# Nanobody substitutions against an Mrr-like domain protein

The target was a bacterial restriction system protein, the Mrr-like N-terminal domain-containing protein.

Target sequence: MTRYDLPDILYKAIKDMGGQTNIIDVCKYVWEKYKTDLQHSGDLFYSWQYDIRWAATELRKSGRMKAAEISPRGIWEIV

Starting nanobody, numbered sequentially: QVQLQESGGGLVQPGGSLRLSCAASGTSFSIDTLGWYRQAPGKERELVASILGDDFKVYAESVEGRFTISRDNVKNTLYLQMNSLKPEDTAMYYCRDVFGDSWGQGTQVTVSS

Predicted complex (target, then binder):
């Protein structure tokens, strides 16, 4: 598991939570579902909570997530 | 910008305990995710534990069951209770505001007989 897996994981996490959520709840969901993979991921375990923000940027660039200025403050929404 | 200051490090025998503290100060006290990291000589810095929001705790496999992360939002302080310490836990320990990318100066923990 590497940081490049995170955009698809993030998309699915937001979808499973009804299409909108916040970063703390995303991090909790990702930890609960991928704990063992994260604990054994080496460099990603060091950075994964920070890399979730990078994954959101990647989803926005690809049009899969709404731009930050469109969504309510602190809320992440998929398109 | 937040300022972070660790304390509580020291020399301890294997099987001993230490409690690390990290005091947060500065222009913002609203920190959503805090973590403890460590770096042993000649090794890369690694995540030890983090706390998401008030109460959701994340641990490295190597410390799970032995270390407990906690926070006191009244005192703006992050804690790491380290029990059953091993020589492999010897490192400089840093606290971090994970999303704000701010680090403390570090506190040394040395576990040696």

All structures and binding outcomes here were computed, and none was measured.

## L52Y and Y59W

In the modelled complex, the L52Y/Y59W variant bound less favorably than the starting design. In CDR2, Leu52 had rested against the target's Cys27, whereas Tyr52 hydrogen-bonded to its Gln49. Trp59 kept the backbone hydrogen bond to target Gln39 and reached Lys35. Neighboring binder residues lost contacts with the target's Ile24, Glu32 and Gln39, suggesting that the larger rings disturbed the fit.

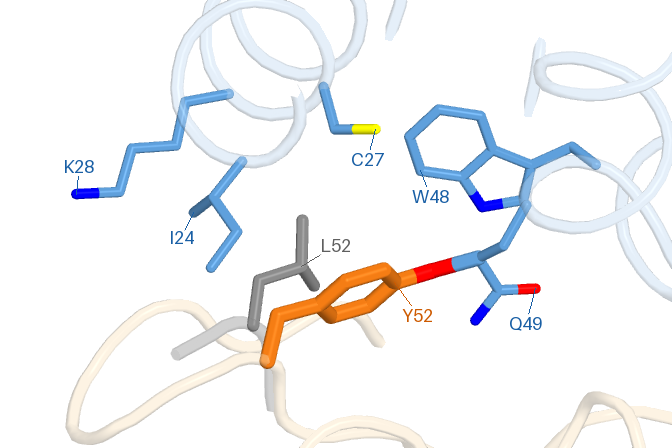
L52Y, with the old side chain gray, the new one orange, and target residues including Cys27 and Gln49 blue. These views use one predicted model apiece and draw its polar contacts as dashes; the discussion ignores those that don't recur across predictions.

## F56L and F99A

The F56L/F99A variant was predicted to engage the target far less strongly than the starting design. Phe56 in CDR2 had covered the target's Lys28, Trp31 and Glu32, while Phe99 in CDR3 had met its Ile23, Gln49 and Arg53. The variant could not be placed reliably, plausibly because both loops lost nonpolar surface.

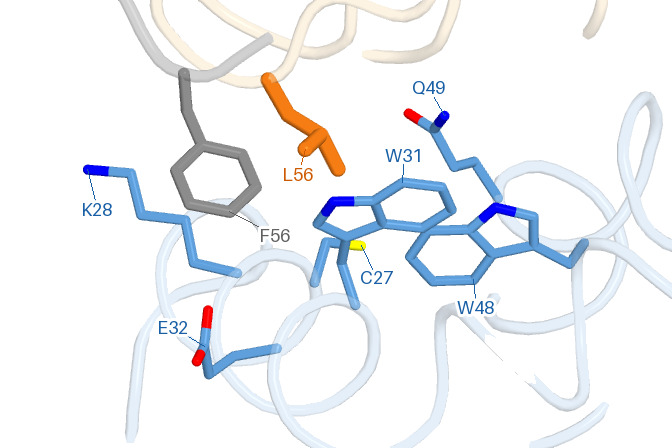
F56L beside target Lys28, Trp31 and Glu32.

## V98S and F99Y

There was reason to expect that V98S with F99Y would make binding much weaker. In CDR3, Val98 had only grazed the target's Gln49 and Tyr50, and Phe99 had leaned on its Ile23. New hydroxyl groups may have been costly to bury there, but no dependable binding geometry emerged to check this.

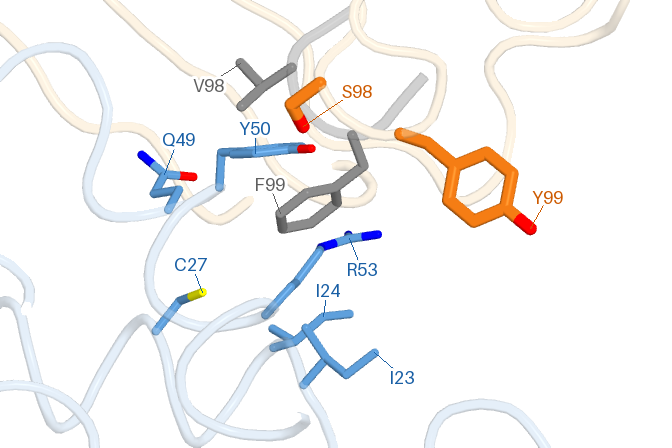
F99Y and V98S near target Ile23, Gln49, Tyr50 and Arg53.

## F56Y and R96N

When F56Y and R96N were applied, predicted binding went down sharply. Tyr56 stayed against the target's Lys28 and Trp31 and now hydrogen-bonded to Glu32. In CDR3, Asn96 gave up arginine's faint contact with target Tyr46. The binder's Asp32 also left target Ile24, although CDR3 gained contacts with Gln49 and Cys27. These modest shifts did not explain so large a drop.

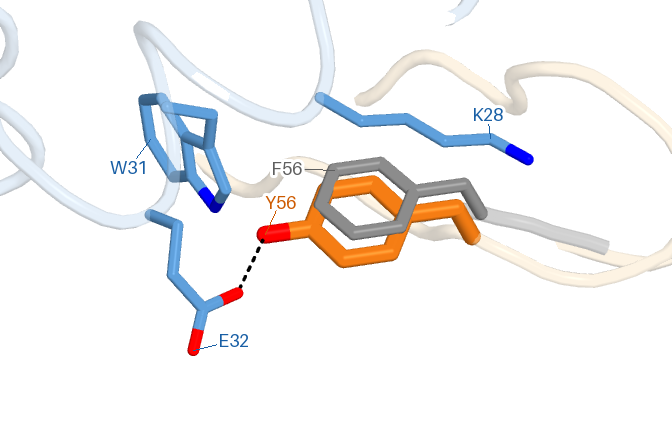
F56Y beside target Lys28, Trp31 and Glu32.

## T33M and L52I

With T33M and L52I, the modelled complex seemed more tightly bound. In CDR1, Thr33 had scarcely reached the target's Ile24 and Gln49, whereas the longer Met33 settled against Cys27 and Gln49. Ile52 kept leucine's contact with target Cys27 and added Ile24, Lys28 and Trp48.

The pair probably filled this largely nonpolar patch better, even though the binder's Phe99 lost its contact with Gln49. Both substitutions were carried forward in what became the best design so far.

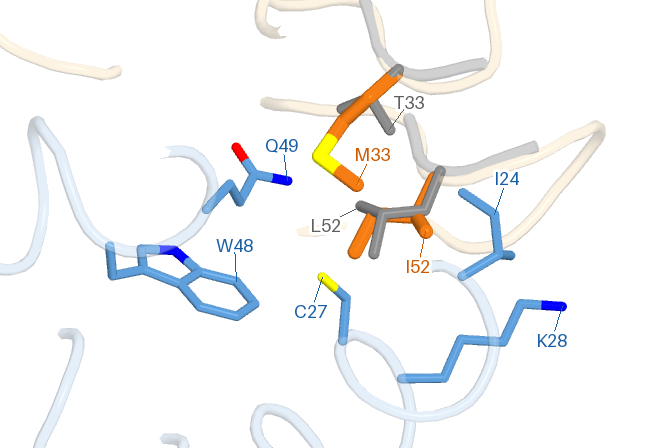
L52I and T33M among target Ile24, Cys27, Lys28, Trp48 and Gln49.

## M33F and V58I

As for M33F with V58I, the binder ended up with worse predicted binding than the best design so far. Phe33 added target Ile24 to methionine's contacts, and Ile58 in CDR2 reached target Phe45 as well as Trp31. However, the binder's Ile52 lost Cys27 and Trp48, so the rigid ring may have crowded a well-placed neighbor.

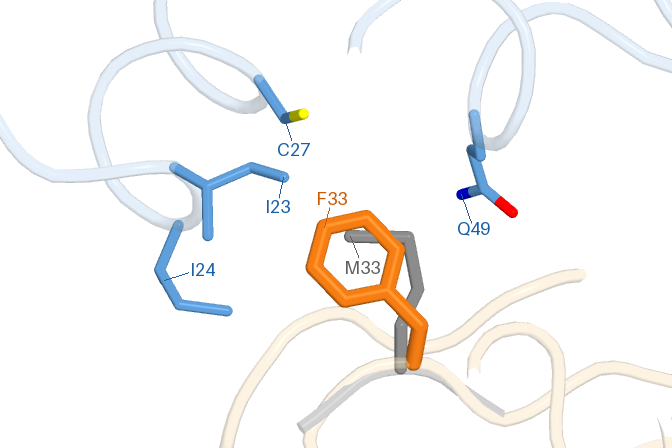
M33F near target Ile24, Cys27 and Gln49.

## F56D and V98A

In the computed comparison, the F56D/V98A variant bound far less favorably, and its position on the target was uncertain. Aspartate replaced the ring beside target Trp31 with a negative charge that could repel nearby Glu32. That seemed a likelier cause than trimming the binder's marginal Val98, though the two were not separated.

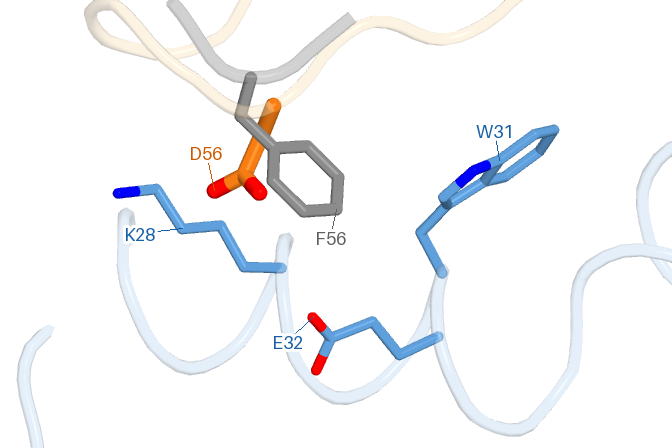
F56D laid onto the earlier design's pose, beside target Lys28, Trp31 and Glu32.

## D32E and M33N

The D32E/M33N variant was predicted to engage the target less strongly than the best design so far. In CDR1, Glu32 only brushed target Ile24, where Asp32 had sat closely. Asn33 hydrogen-bonded to target Gln49 but lost methionine's contact with Cys27. The polar bond apparently did not repay the lost packing.

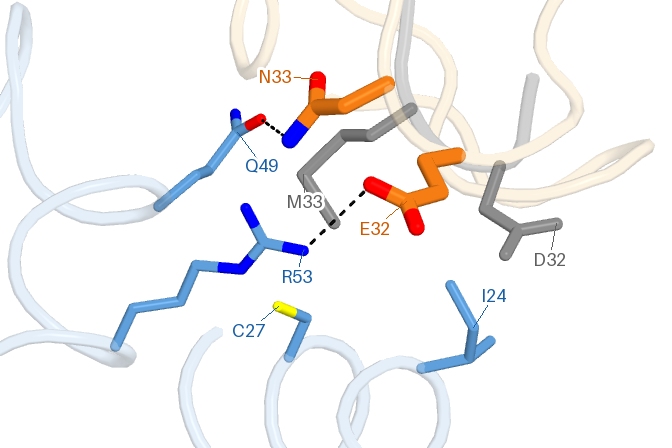
M33N and D32E near target Ile24, Cys27 and Gln49.

## K57A and F99L

There was reason to expect that K57A with F99L would make binding stronger. Position 57 in CDR2 skimmed target Trp31 before and after. Leu99 preserved phenylalanine's contacts with target Ile23 and Arg53, including the backbone hydrogen bond to Arg53, and the binder's Met33 now reached Ile23 too.

The smaller leucine may have made room for methionine, though removing the lysine could also have contributed. Both substitutions were kept.

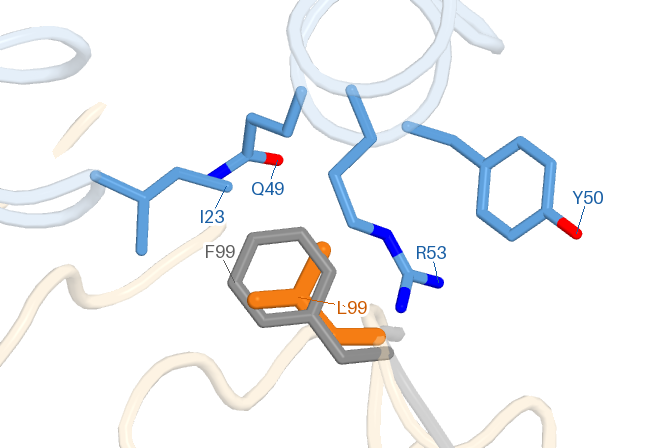
F99L near target Ile23, Gln49, Tyr50 and Arg53.

## S50R and G53S

Once S50R and G53S were applied to CDR2, computed binding fell steeply. Ser50 had hydrogen-bonded to target Gln49. The variant sat differently, with Arg50 hydrogen-bonding to target Thr21 and forming a salt bridge with Asp25, while Ser53 lost glycine's slight contact with Ile24. Arginine was probably too long for the original site.

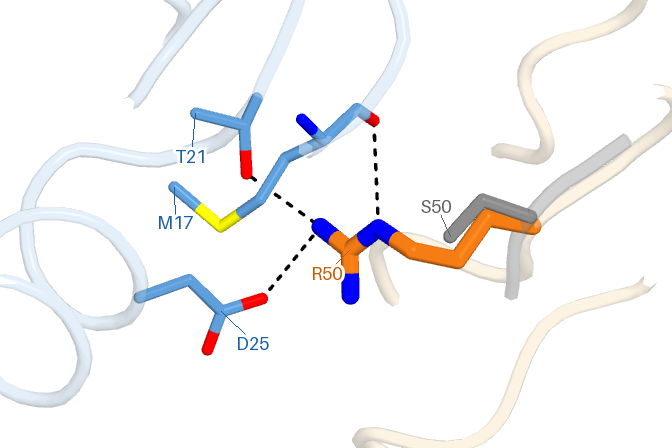
S50R with the old binder laid onto the new pose, near target Met17, Thr21 and Asp25.

## F29S and V98I

With F29S and V98I, the predicted complex seemed more tightly bound. Position 29 in CDR1 made no lasting target contact as either residue. Val98 had hovered at the edge of the target's Gln49 and Tyr50, whereas Ile98 pressed against Gln49. The binder's Val58 also gained target Phe45.

Isoleucine's extra carbon plausibly closed a small gap, although an indirect effect of Ser29 remained possible. This variant became the best design so far.

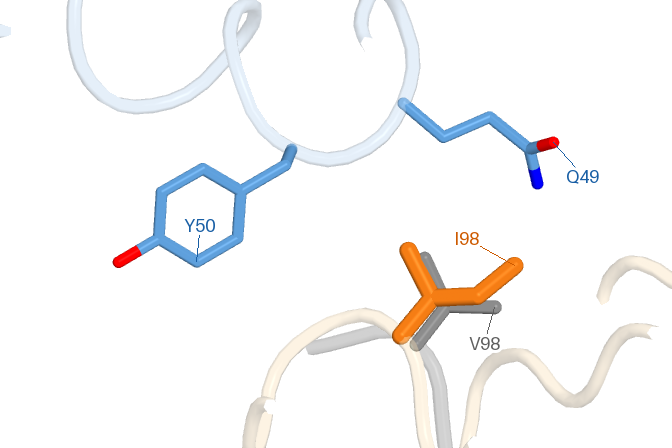
V98I beside target Gln49 and Tyr50.

## I52M and F56I

As for I52M with F56I, the binder ended up binding much worse in the prediction. Met52 exchanged the target's Ile24 and Trp48 for Trp31, while Ile56 kept only Lys28 of phenylalanine's partners. The binder's Met33 and Arg45 also lost target Ile23 and Tyr46, respectively. New polar links, including a salt bridge from binder Asp55 to Lys28, apparently could not replace that packing.

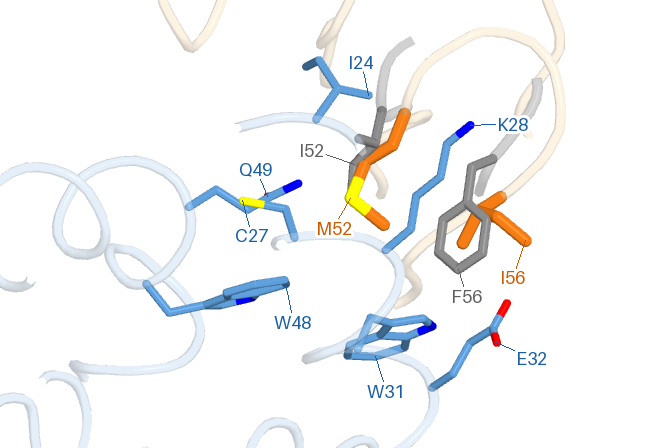
I52M and F56I among target Ile24, Lys28, Trp31 and Trp48.

## F56Y and D101W

In the modelled complex, the F56Y/D101W variant bound less favorably than the best design so far. Tyr56 again hydrogen-bonded to target Glu32. In CDR3, Trp101 lay against target Tyr50 and hydrogen-bonded to it, where aspartate had hardly reached, but the binder's Val58 lost target Phe45. The contacts, mostly gains, gave no clear reason for the decline.

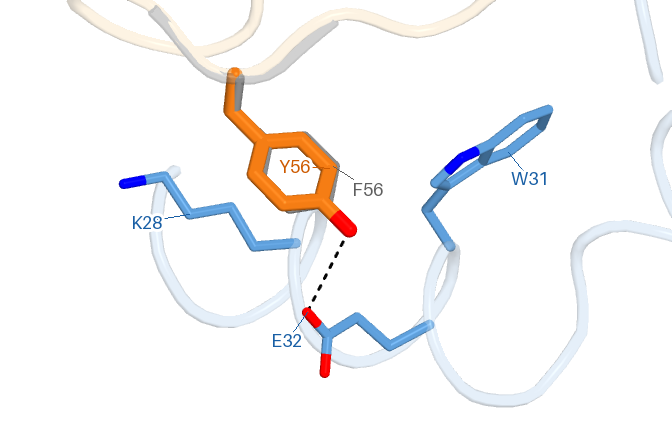
F56Y next to target Lys28, Trp31 and Glu32.

## G53R and F56R

The G53R/F56R variant was predicted to engage the target far less strongly, and no trustworthy arrangement was found. Gly53 had lain just within reach of target Ile24, and Phe56 against Trp31. Two long, positive side chains may have crowded this patch and repelled the target's Lys28.

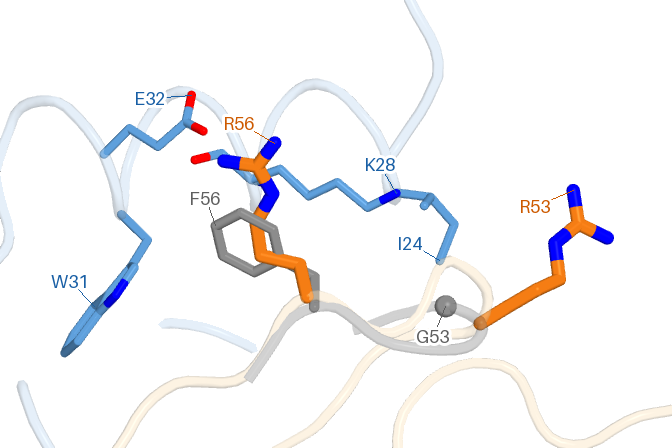
F56R and G53R laid onto the earlier design's pose, near target Ile24, Lys28, Trp31 and Glu32.

## G53T and L99T

There was reason to expect much weaker binding from G53T with L99T. Thr99 retained the backbone hydrogen bond to target Arg53 but lost leucine's packing against Ile23 and Arg53, suggesting that the side chain mattered too. Thr53, like glycine, made only glancing contact, while the neighboring Ile52 lost target Trp48.

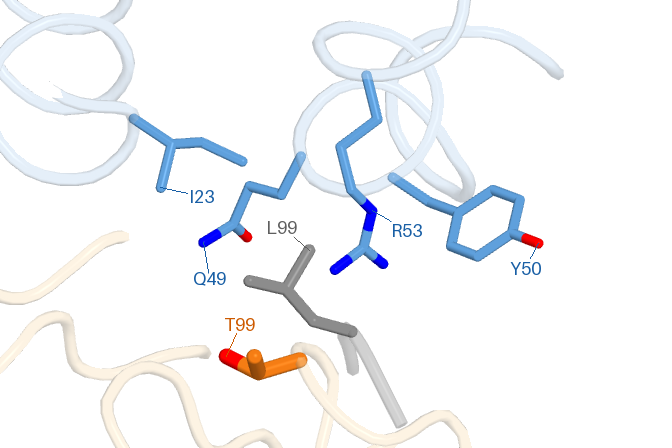
L99T near target Ile23, Gln49, Tyr50 and Arg53.

## I52Y and G53D

When I52Y and G53D were applied, predicted binding dropped a long way, leaving no reliable picture of the complex. Ile52 had nestled among the target's Ile24, Cys27, Lys28 and Trp48. Tyrosine was probably too bulky there, and aspartate may have restricted the loop or put a charge beside nonpolar Ile24.

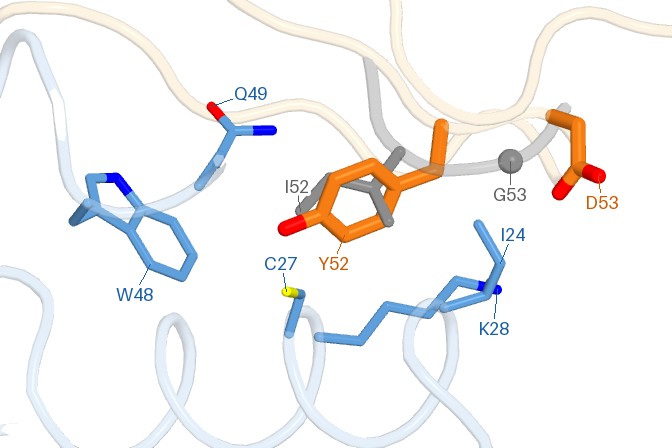
I52Y and G53D laid onto the earlier design's pose, among target Ile24, Cys27, Lys28 and Trp48.

## F56L and Y59R

With F56L and Y59R, the modelled complex seemed more loosely bound. Leu56 held the target's Lys28 and Trp31 but lost Glu32, and Arg59 kept the backbone hydrogen bond to target Gln39. The binder gained a salt bridge from Asp55 to target Lys28 and a contact from Asp101 to target Tyr50. Leucine may have covered the helix less well than a flat ring, though Arg59 could have shared the cost.

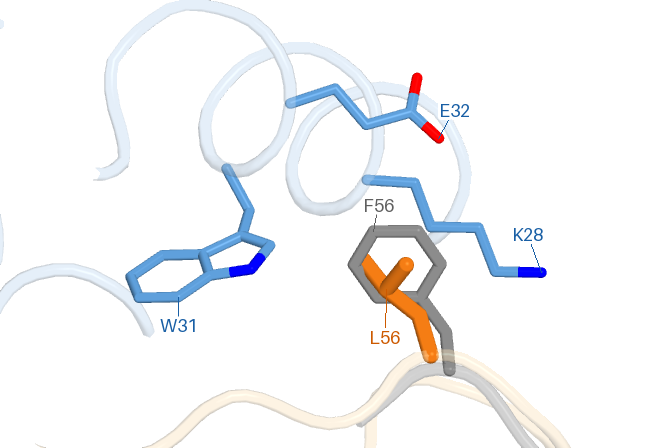
F56L next to target Lys28, Trp31 and Glu32.

## F29S, T33M, L52I, K57A, V98I and F99L together

The best design overall carried these six substitutions. It was predicted to bind far better than the starting nanobody, with a confidently modelled interface.

Final sequence: QVQLQESGGGLVQPGGSLRLSCAASGTSSSIDMLGWYRQAPGKERELVASIIGDDFAVYAESVEGRFTISRDNVKNTLYLQMNSLKPEDTAMYYCRDILGDSWGQGTQVTVSS

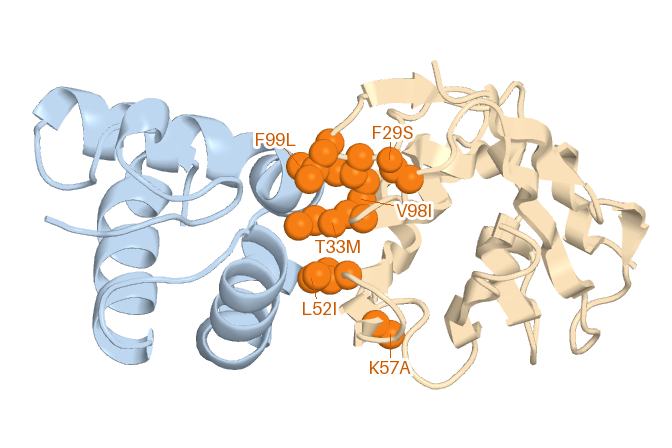
The whole final complex, with the target pale blue, the binder pale orange, and side chains that differ from the start as orange spheres.

## What this target wants from a binder

The predictions favored medium-sized aliphatic side chains against the target's helical surface around Ile23, Ile24, Cys27, Trp48 and Gln49: methionine at binder position 33, isoleucine at 52 and 98, and leucine at 99. Beside target Trp31 they favored phenylalanine at 56, since every variant replacing it fared worse, even with tyrosine. Substitutions came in pairs, so these individual preferences remained inferences.

Around that core, the favored design retained Tyr37, Arg45, Leu47, Val58 and Ala60 against the target's Phe45 and Tyr46. Its Ser50 hydrogen-bonded to target Gln49, while Tyr59, Glu61 and Glu64 supplied polar links to the target's Lys35, Gln39 and His40.

The predictions also favored leaving the binder's Ser50 and Gly53 small, and avoiding aromatic rings at 33 and 52, charge at 56, and small or polar residues at 99. New hydrogen bonds and salt bridges did not rescue predicted binding in variants that gave up close nonpolar packing.